Mutating a minibinder against a helix-turn-helix protein

The target is a helix-turn-helix domain-containing protein from Eubacteriaceae, possibly just one domain of it.

Target sequence: MKDDRLYTIAEASEILGCSKNLIYDLINNGLIRGLKLGRLKIRKATLEEFMEKYDGQDLSDFENIRPYTPDQEAAS

Starting binder sequence: DEESDEEMLFKSKVRVIATRIVRRVTRAIRRESGRSFLTEAEIAQLIRAARALFAQEHPELANDPKGLAVFERTLAKLVRKIKAAQ

Modelled complex:
């Protein structure tokens, strides 16, 4: 039930709210594993692992991944 | 027809190289100055050094018009991001 589908690069970019270029960059930097089945795909589980692993992190520099700390969101 | 995965991965390779070079040079400038802020002169230094390193370390890509074009676009984008963040 988990791991039961593949996403295209376009679908993965929509899920992450980013460009297709960034998805290819993530693959080239080894942050997301690609699966070559005709065109390149990403397993649902792989995308979920990525989201879980980097939740709360700032990925703007792949060589300096650090916690994201939004000070503006404390106004409750 | 859309670009192939191979074309997209080639462009990605150049973007990754450009990003790594820019970050390496930026860190060196910041370490030398002791500041996070880059002056206009230091941004010009960054651009010159990044171009030189790309040509020196990856001449096959620097001599490829497609590779050079991707590098230059990426460099410009990273410089704009640096300026906007400071």
């Amino acid at each position: 039930m988990k791991d039961d589908r593949l996403y295209t690069i376009a679908e993965a970019s929509e899920i992450l709210g980013c460009s297709k270029n960034l998805i290819y960059d993530l693959i080239n930097n080894g942050l997301i594993r690609g699966l070559k089945l005709g065109r390149l795909k990403i397993r649902k589980a792989t995308l979920e692992e990525f989201m879980e692993k980097y939740d709360g992190q700032d990925l703007s520099d792949f060589e300096n991944i650090r916690p994201y700390t939004p000070d503006q969101e404390a106004a409750s | 027809d859309e670009e192939s995965d191979e074309e997209m991965l080639f462009k990605s390779k150049v973007r990754v190289i450009a990003t790594r070079i820019v970050r390496r040079v930026t860190r060196a400038i910041r370490r030398e100055s002791g500041r996070s802020f880059l002056t206009e002169a230091e941004i010009a230094q960054l651009i010159r050094a990044a171009r030189a390193l790309f040509a020196q370390e990856h001449p096959e890509l620097a001599n490829d018009p497609k590779g050079l074009a991707v590098f230059e676009r990426t460099l410009a984008k990273l410089v704009r991001k640096i300026k906007a963040a400071q």

All structures and outcomes here come from computer predictions assessed at the interface, and none is measured.

Does R15Y, in the binder's first helix, disrupt association with the target? Yes, association is predicted to be severely disrupted relative to the template, meaning the best design so far, which for now is the starting binder. R15 forms a salt bridge with target D25, lies against target N21 and hydrogen bonds to its backbone. Tyrosine has no positive charge to offer D25, which may explain the loss, but the variant cannot be placed on the target reliably. The template keeps R15.

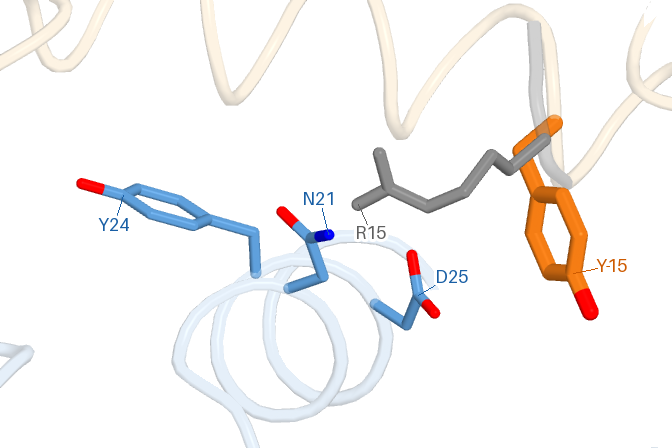
R15Y beside target N21, Y24 and D25, with the old side chain in gray, the new one in orange and target residues in blue. Each close-up shows one of several predicted models, with close polar atoms joined by dashes; some don't hold up in repeat predictions, and the text doesn't count them.

What would you expect R15K to do to the strength of binding, if anything? Probably weaken it greatly, according to the prediction. Lysine keeps the positive charge, yet this complex is also too uncertain to read. Charge alone seems insufficient: arginine's longer reach and flat, hydrogen-bonding tip may be needed to engage target D25 and N21 together. The mutation is dropped.

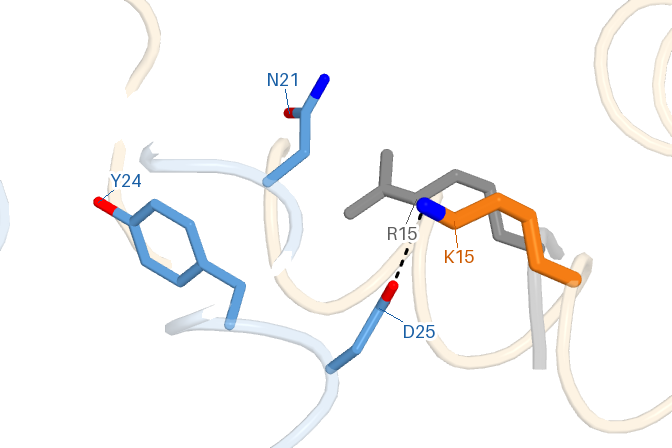
R15K with target N21, Y24 and D25.

How does the R15N variant bind compared with the template? It is predicted to bind more weakly. Asparagine can form hydrogen bonds, but it is short and neutral, and it holds no lasting contact where arginine reaches target N21 and D25. The contacts do not show why it costs less than lysine. R15 stays.

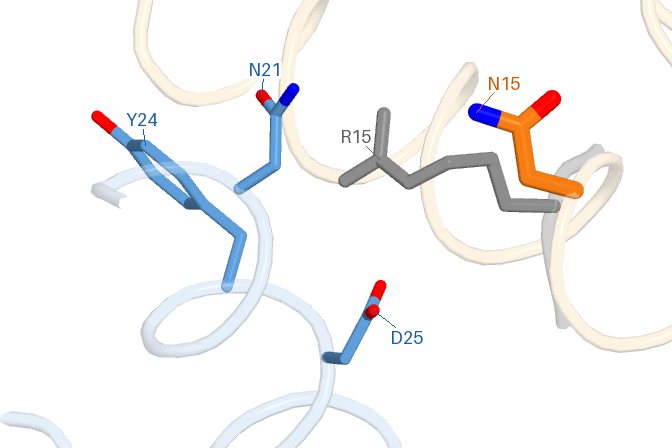
R15N with target N21, Y24 and D25.

Does R15L improve binding, or is it a liability? It is predicted to be a serious liability, and no dependable binding arrangement emerges. Leucine could in principle rest against target N21, but it can neither hydrogen bond to that residue's backbone nor pair with D25. This polar patch seems a poor home for a hydrophobic side chain, and the template is unchanged.

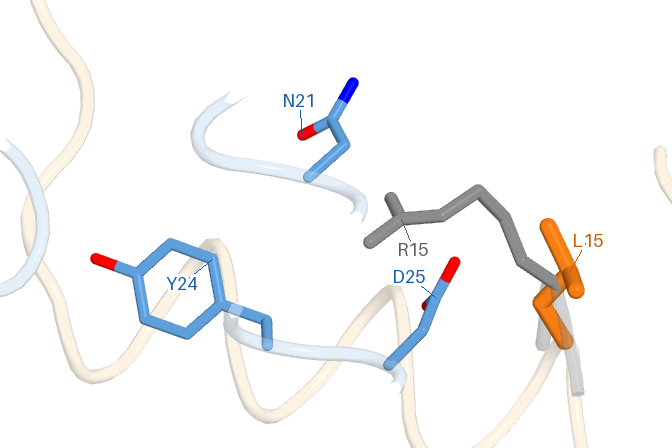
R15L with target N21, Y24 and D25.

Does binding rise after V16H, at the next position along the helix? Yes, predicted binding rises. Valine only leans on target N29, whereas histidine hydrogen bonds to it. Elsewhere, binder R23 gains a salt bridge with target E63, and binder S12 loses its hydrogen bond to target N28. Giving the amide of N29 a polar partner plausibly helps, though the shift at R23 may contribute too. V16H joins the template.

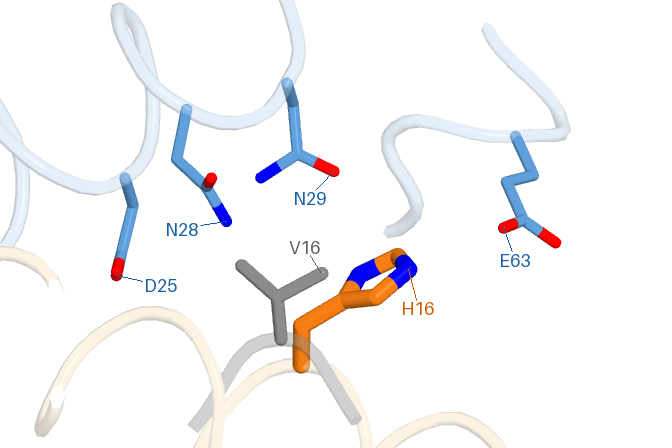
V16H with target D25, N28, N29 and E63.

Does R20K, a turn farther along the same helix, disrupt association? No, predicted association is essentially unaffected. In the template, R20 forms a salt bridge with E63 in a target loop, while lysine settles on no partner. That bridge appears dispensable here, perhaps because binder R23 also pairs with E63 in this template. With no clear gain, R20 is retained.

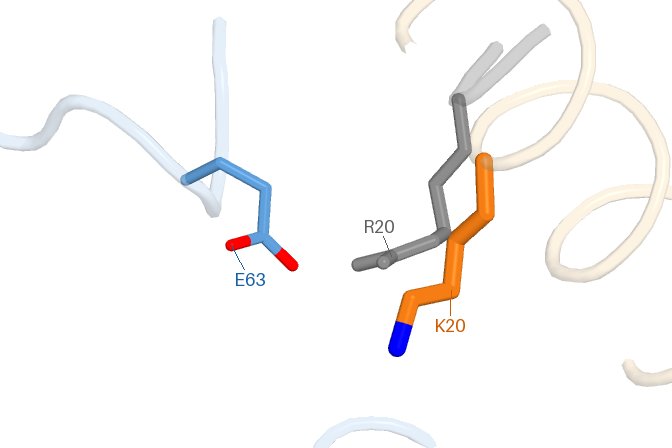
R20K with target E63.

What would you expect from D5M, near the start of the first helix? Probably much weaker binding, the prediction says. D5 forms salt bridges with target K36 and R39, hydrogen bonds to Y24 and the backbone of L40, and sits snugly against Y24, R39 and L40. The methionine variant has no trustworthy placement on the target. Removing a negative charge from this positively charged loop is a likely cause, and D5 stays.

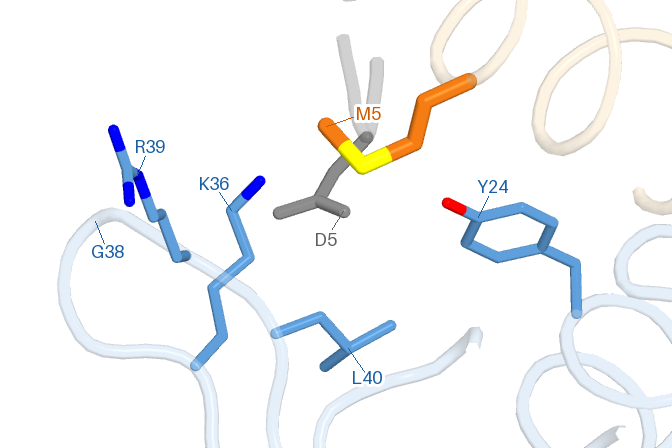
D5M with target Y24, K36, G38, R39 and L40.

How does the S4N variant, altered in the loop before that helix, compare with the template? It is predicted to bind more weakly. Serine only grazes target R39, and asparagine makes no consistent contact, but neighboring binder D5 loses its salt bridge with target K36. The harm may therefore be indirect, with the residue at the helix entrance influencing how D5 is presented. S4 is kept.

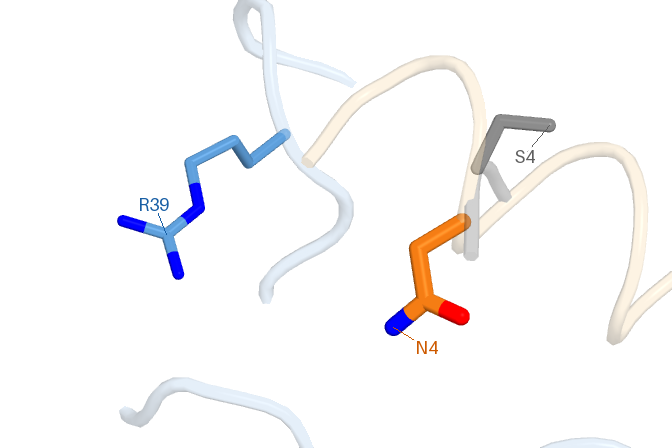
S4N with target R39.

Is G67A, in the binder's fourth helix, an improvement or a liability? It is predicted to improve binding. Neither glycine nor alanine here has a persistent contact with the target, and the only interface change is that binder R23 now nestles against target E63. Alanine favors helices more than glycine does, so it may steady the binder's fold, but the contacts do not establish this. G67A is carried forward alongside V16H.

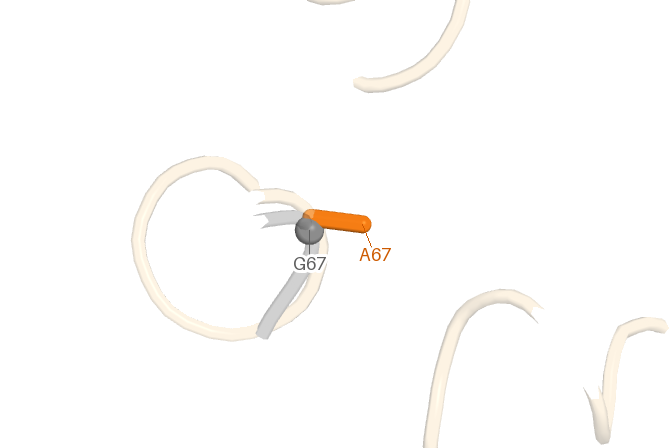
G67A, with no target residue close enough to be drawn.

Does binding rise when R15Y is tried on this updated template? No, predicted binding falls sharply. Tyrosine keeps none of arginine's contacts with target N21 and D25 and finds no stable replacement. Binder L9 picks up contact with target N28 and L40, including a backbone hydrogen bond to N28, but this evidently does not compensate. The template keeps R15.

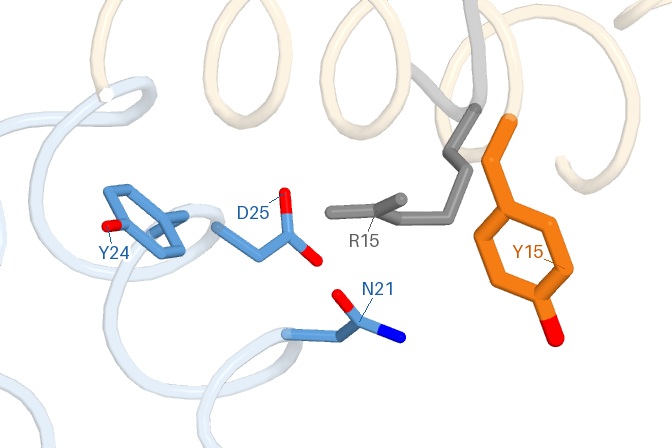
R15Y on the updated template, with target N21, Y24 and D25.

Does L9F, in the first helix, disrupt association? Yes, association is predicted to suffer. Leucine rests on target Y24, while the larger phenylalanine touches Y24, I27, N28 and L40. The wider contact looks attractive, so the contacts alone do not explain the result. Possibly the rigid ring fits this surface less comfortably than leucine does. The mutation is set aside.

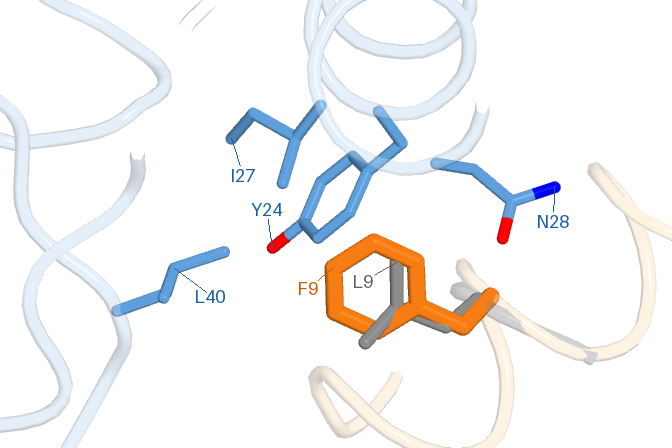
L9F with target Y24, I27, N28 and L40.

What, if anything, would you expect R15T to do to binding? Probably weaken it a great deal, going by the prediction. Short, neutral threonine does not hold on to target N21 or D25. The rest of the helix adjusts: binder L9 hydrogen bonds through its backbone to target N28, S12 bonds to the backbone of target D25, and H16 meets target F62, while R23 lets go of target E63. As with the other replacements, losing arginine's combination of reach and charge is the likely problem. R15 remains.

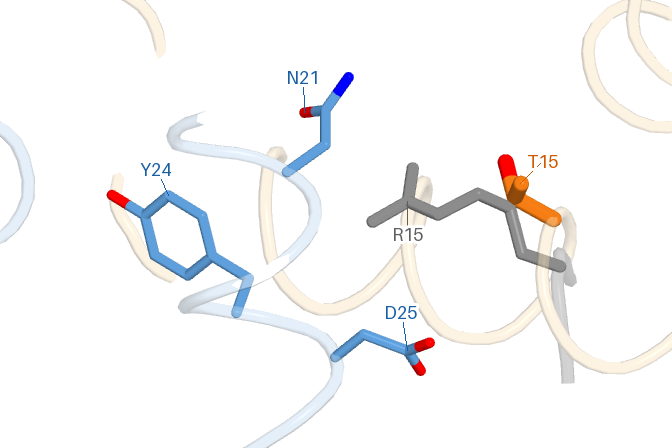
R15T with target N21, Y24 and D25.

How does the H16T variant bind compared with the template? It is predicted to bind more tightly. Histidine hydrogen bonds to target N29, and threonine bonds to both N28 and N29. Binder R23 also moves, leaving target E63 to lie against D61 and hydrogen bond to the backbone of S60. Threonine resembles the original valine in shape but carries a hydroxyl, which suggests that a compact polar side chain suits these asparagines. T16 replaces H16 in the template.

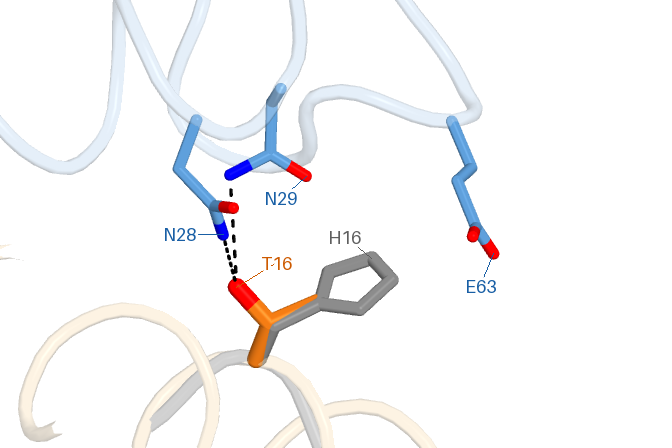
H16T with target N28, N29 and E63.

Does S12H, a helical turn before position 16, improve binding, or is it a liability? It is predicted to be a major liability. In the current template, S12 tucks against target Y24 and N28 and hydrogen bonds to D25 and N28. With histidine, the prediction does not settle on a credible complex. The ring is polar too, but it may be too bulky for a spot where the helices come so close. S12 stays.

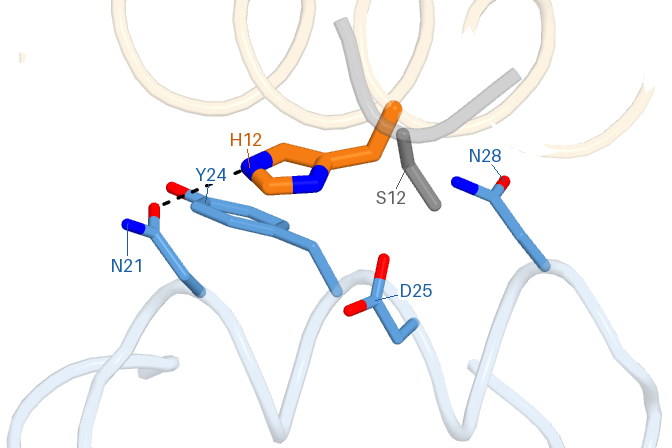
S12H with target N21, Y24, D25 and N28.

Does binding rise after D5E? No, predicted binding drops steeply. Glutamate keeps the salt bridge with target K36, the hydrogen bond to the L40 backbone and the contact with Y24, R39 and L40. It loses the hydrogen bond to Y24 and the salt bridge with R39. Binder E3 also loses its backbone hydrogen bond to target R39, E6 its salt bridge with target K36, and S12 its hydrogen bond to target N28. The charge is unchanged, so the extra length probably upsets the network. D5 is retained.

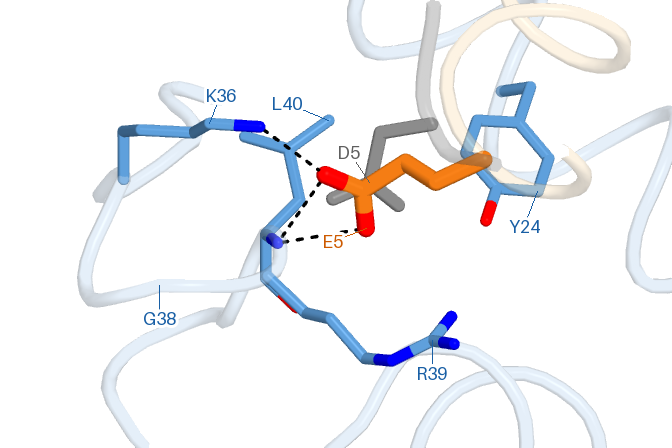
D5E with target Y24, K36, G38, R39 and L40.

Does D5W disrupt association? Yes, the predicted disruption is large. Tryptophan lies against target K36, R39 and L40 and hydrogen bonds to the backbone of G38, but aspartate's salt bridges and its bonds to Y24 and L40 are gone. Binder E3, E6 and S12 lose the same interactions as with glutamate. Taken with the methionine and glutamate results, this suggests that the site needs both the charge and the short length of aspartate. The mutation is dropped.

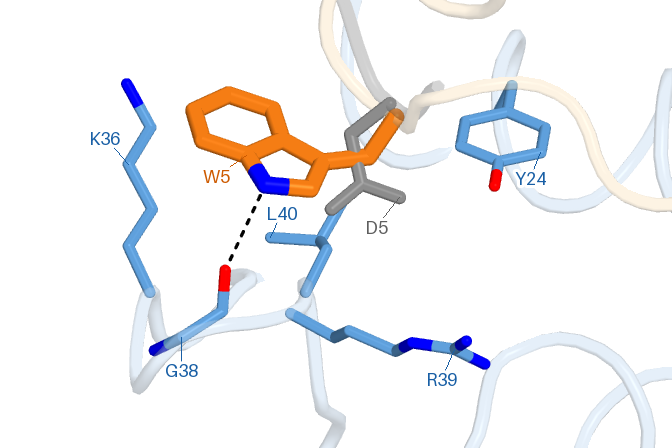
D5W with target Y24, K36, G38, R39 and L40.

The best design overall is the template left by the H16T step. It differs from the start by V16T and G67A, is predicted to bind far better, and has a confidently modelled interface.

Final binder sequence: DEESDEEMLFKSKVRTIATRIVRRVTRAIRRESGRSFLTEAEIAQLIRAARALFAQEHPELANDPKALAVFERTLAKLVRKIKAAQ

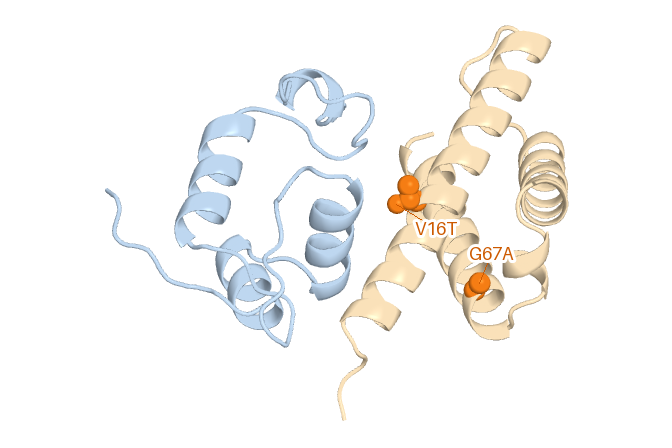
The whole final complex, with the target in pale blue, the binder in pale orange and the side chains that differ from the start as orange spheres.

The predictions favor a binder that lays its first helix along the target, with aspartate at position 5 and arginine at position 15. D5 joins target Y24 to the loop holding K36, R39 and L40, with binder E3 and E6 adding polar contacts nearby. R15 engages target N21 and D25. Along the same helix, the predictions favor a small serine at 12 against target Y24, D25 and N28, and a hydrogen-bonding side chain at 16, with threonine the best of those tried for target N28 and N29. Binder M8 and L9 provide hydrophobic contact with target Y24.

Farther along, binder R23 meets target S60 and D61 but is never mutated here, while position 20 accepts lysine about as well as arginine. Away from the target, alanine is favored over glycine at 67. The changes to avoid, on these predictions, are histidine at 12, phenylalanine at 9, asparagine at 4, and every tested replacement of D5 or R15, even those that keep the charge.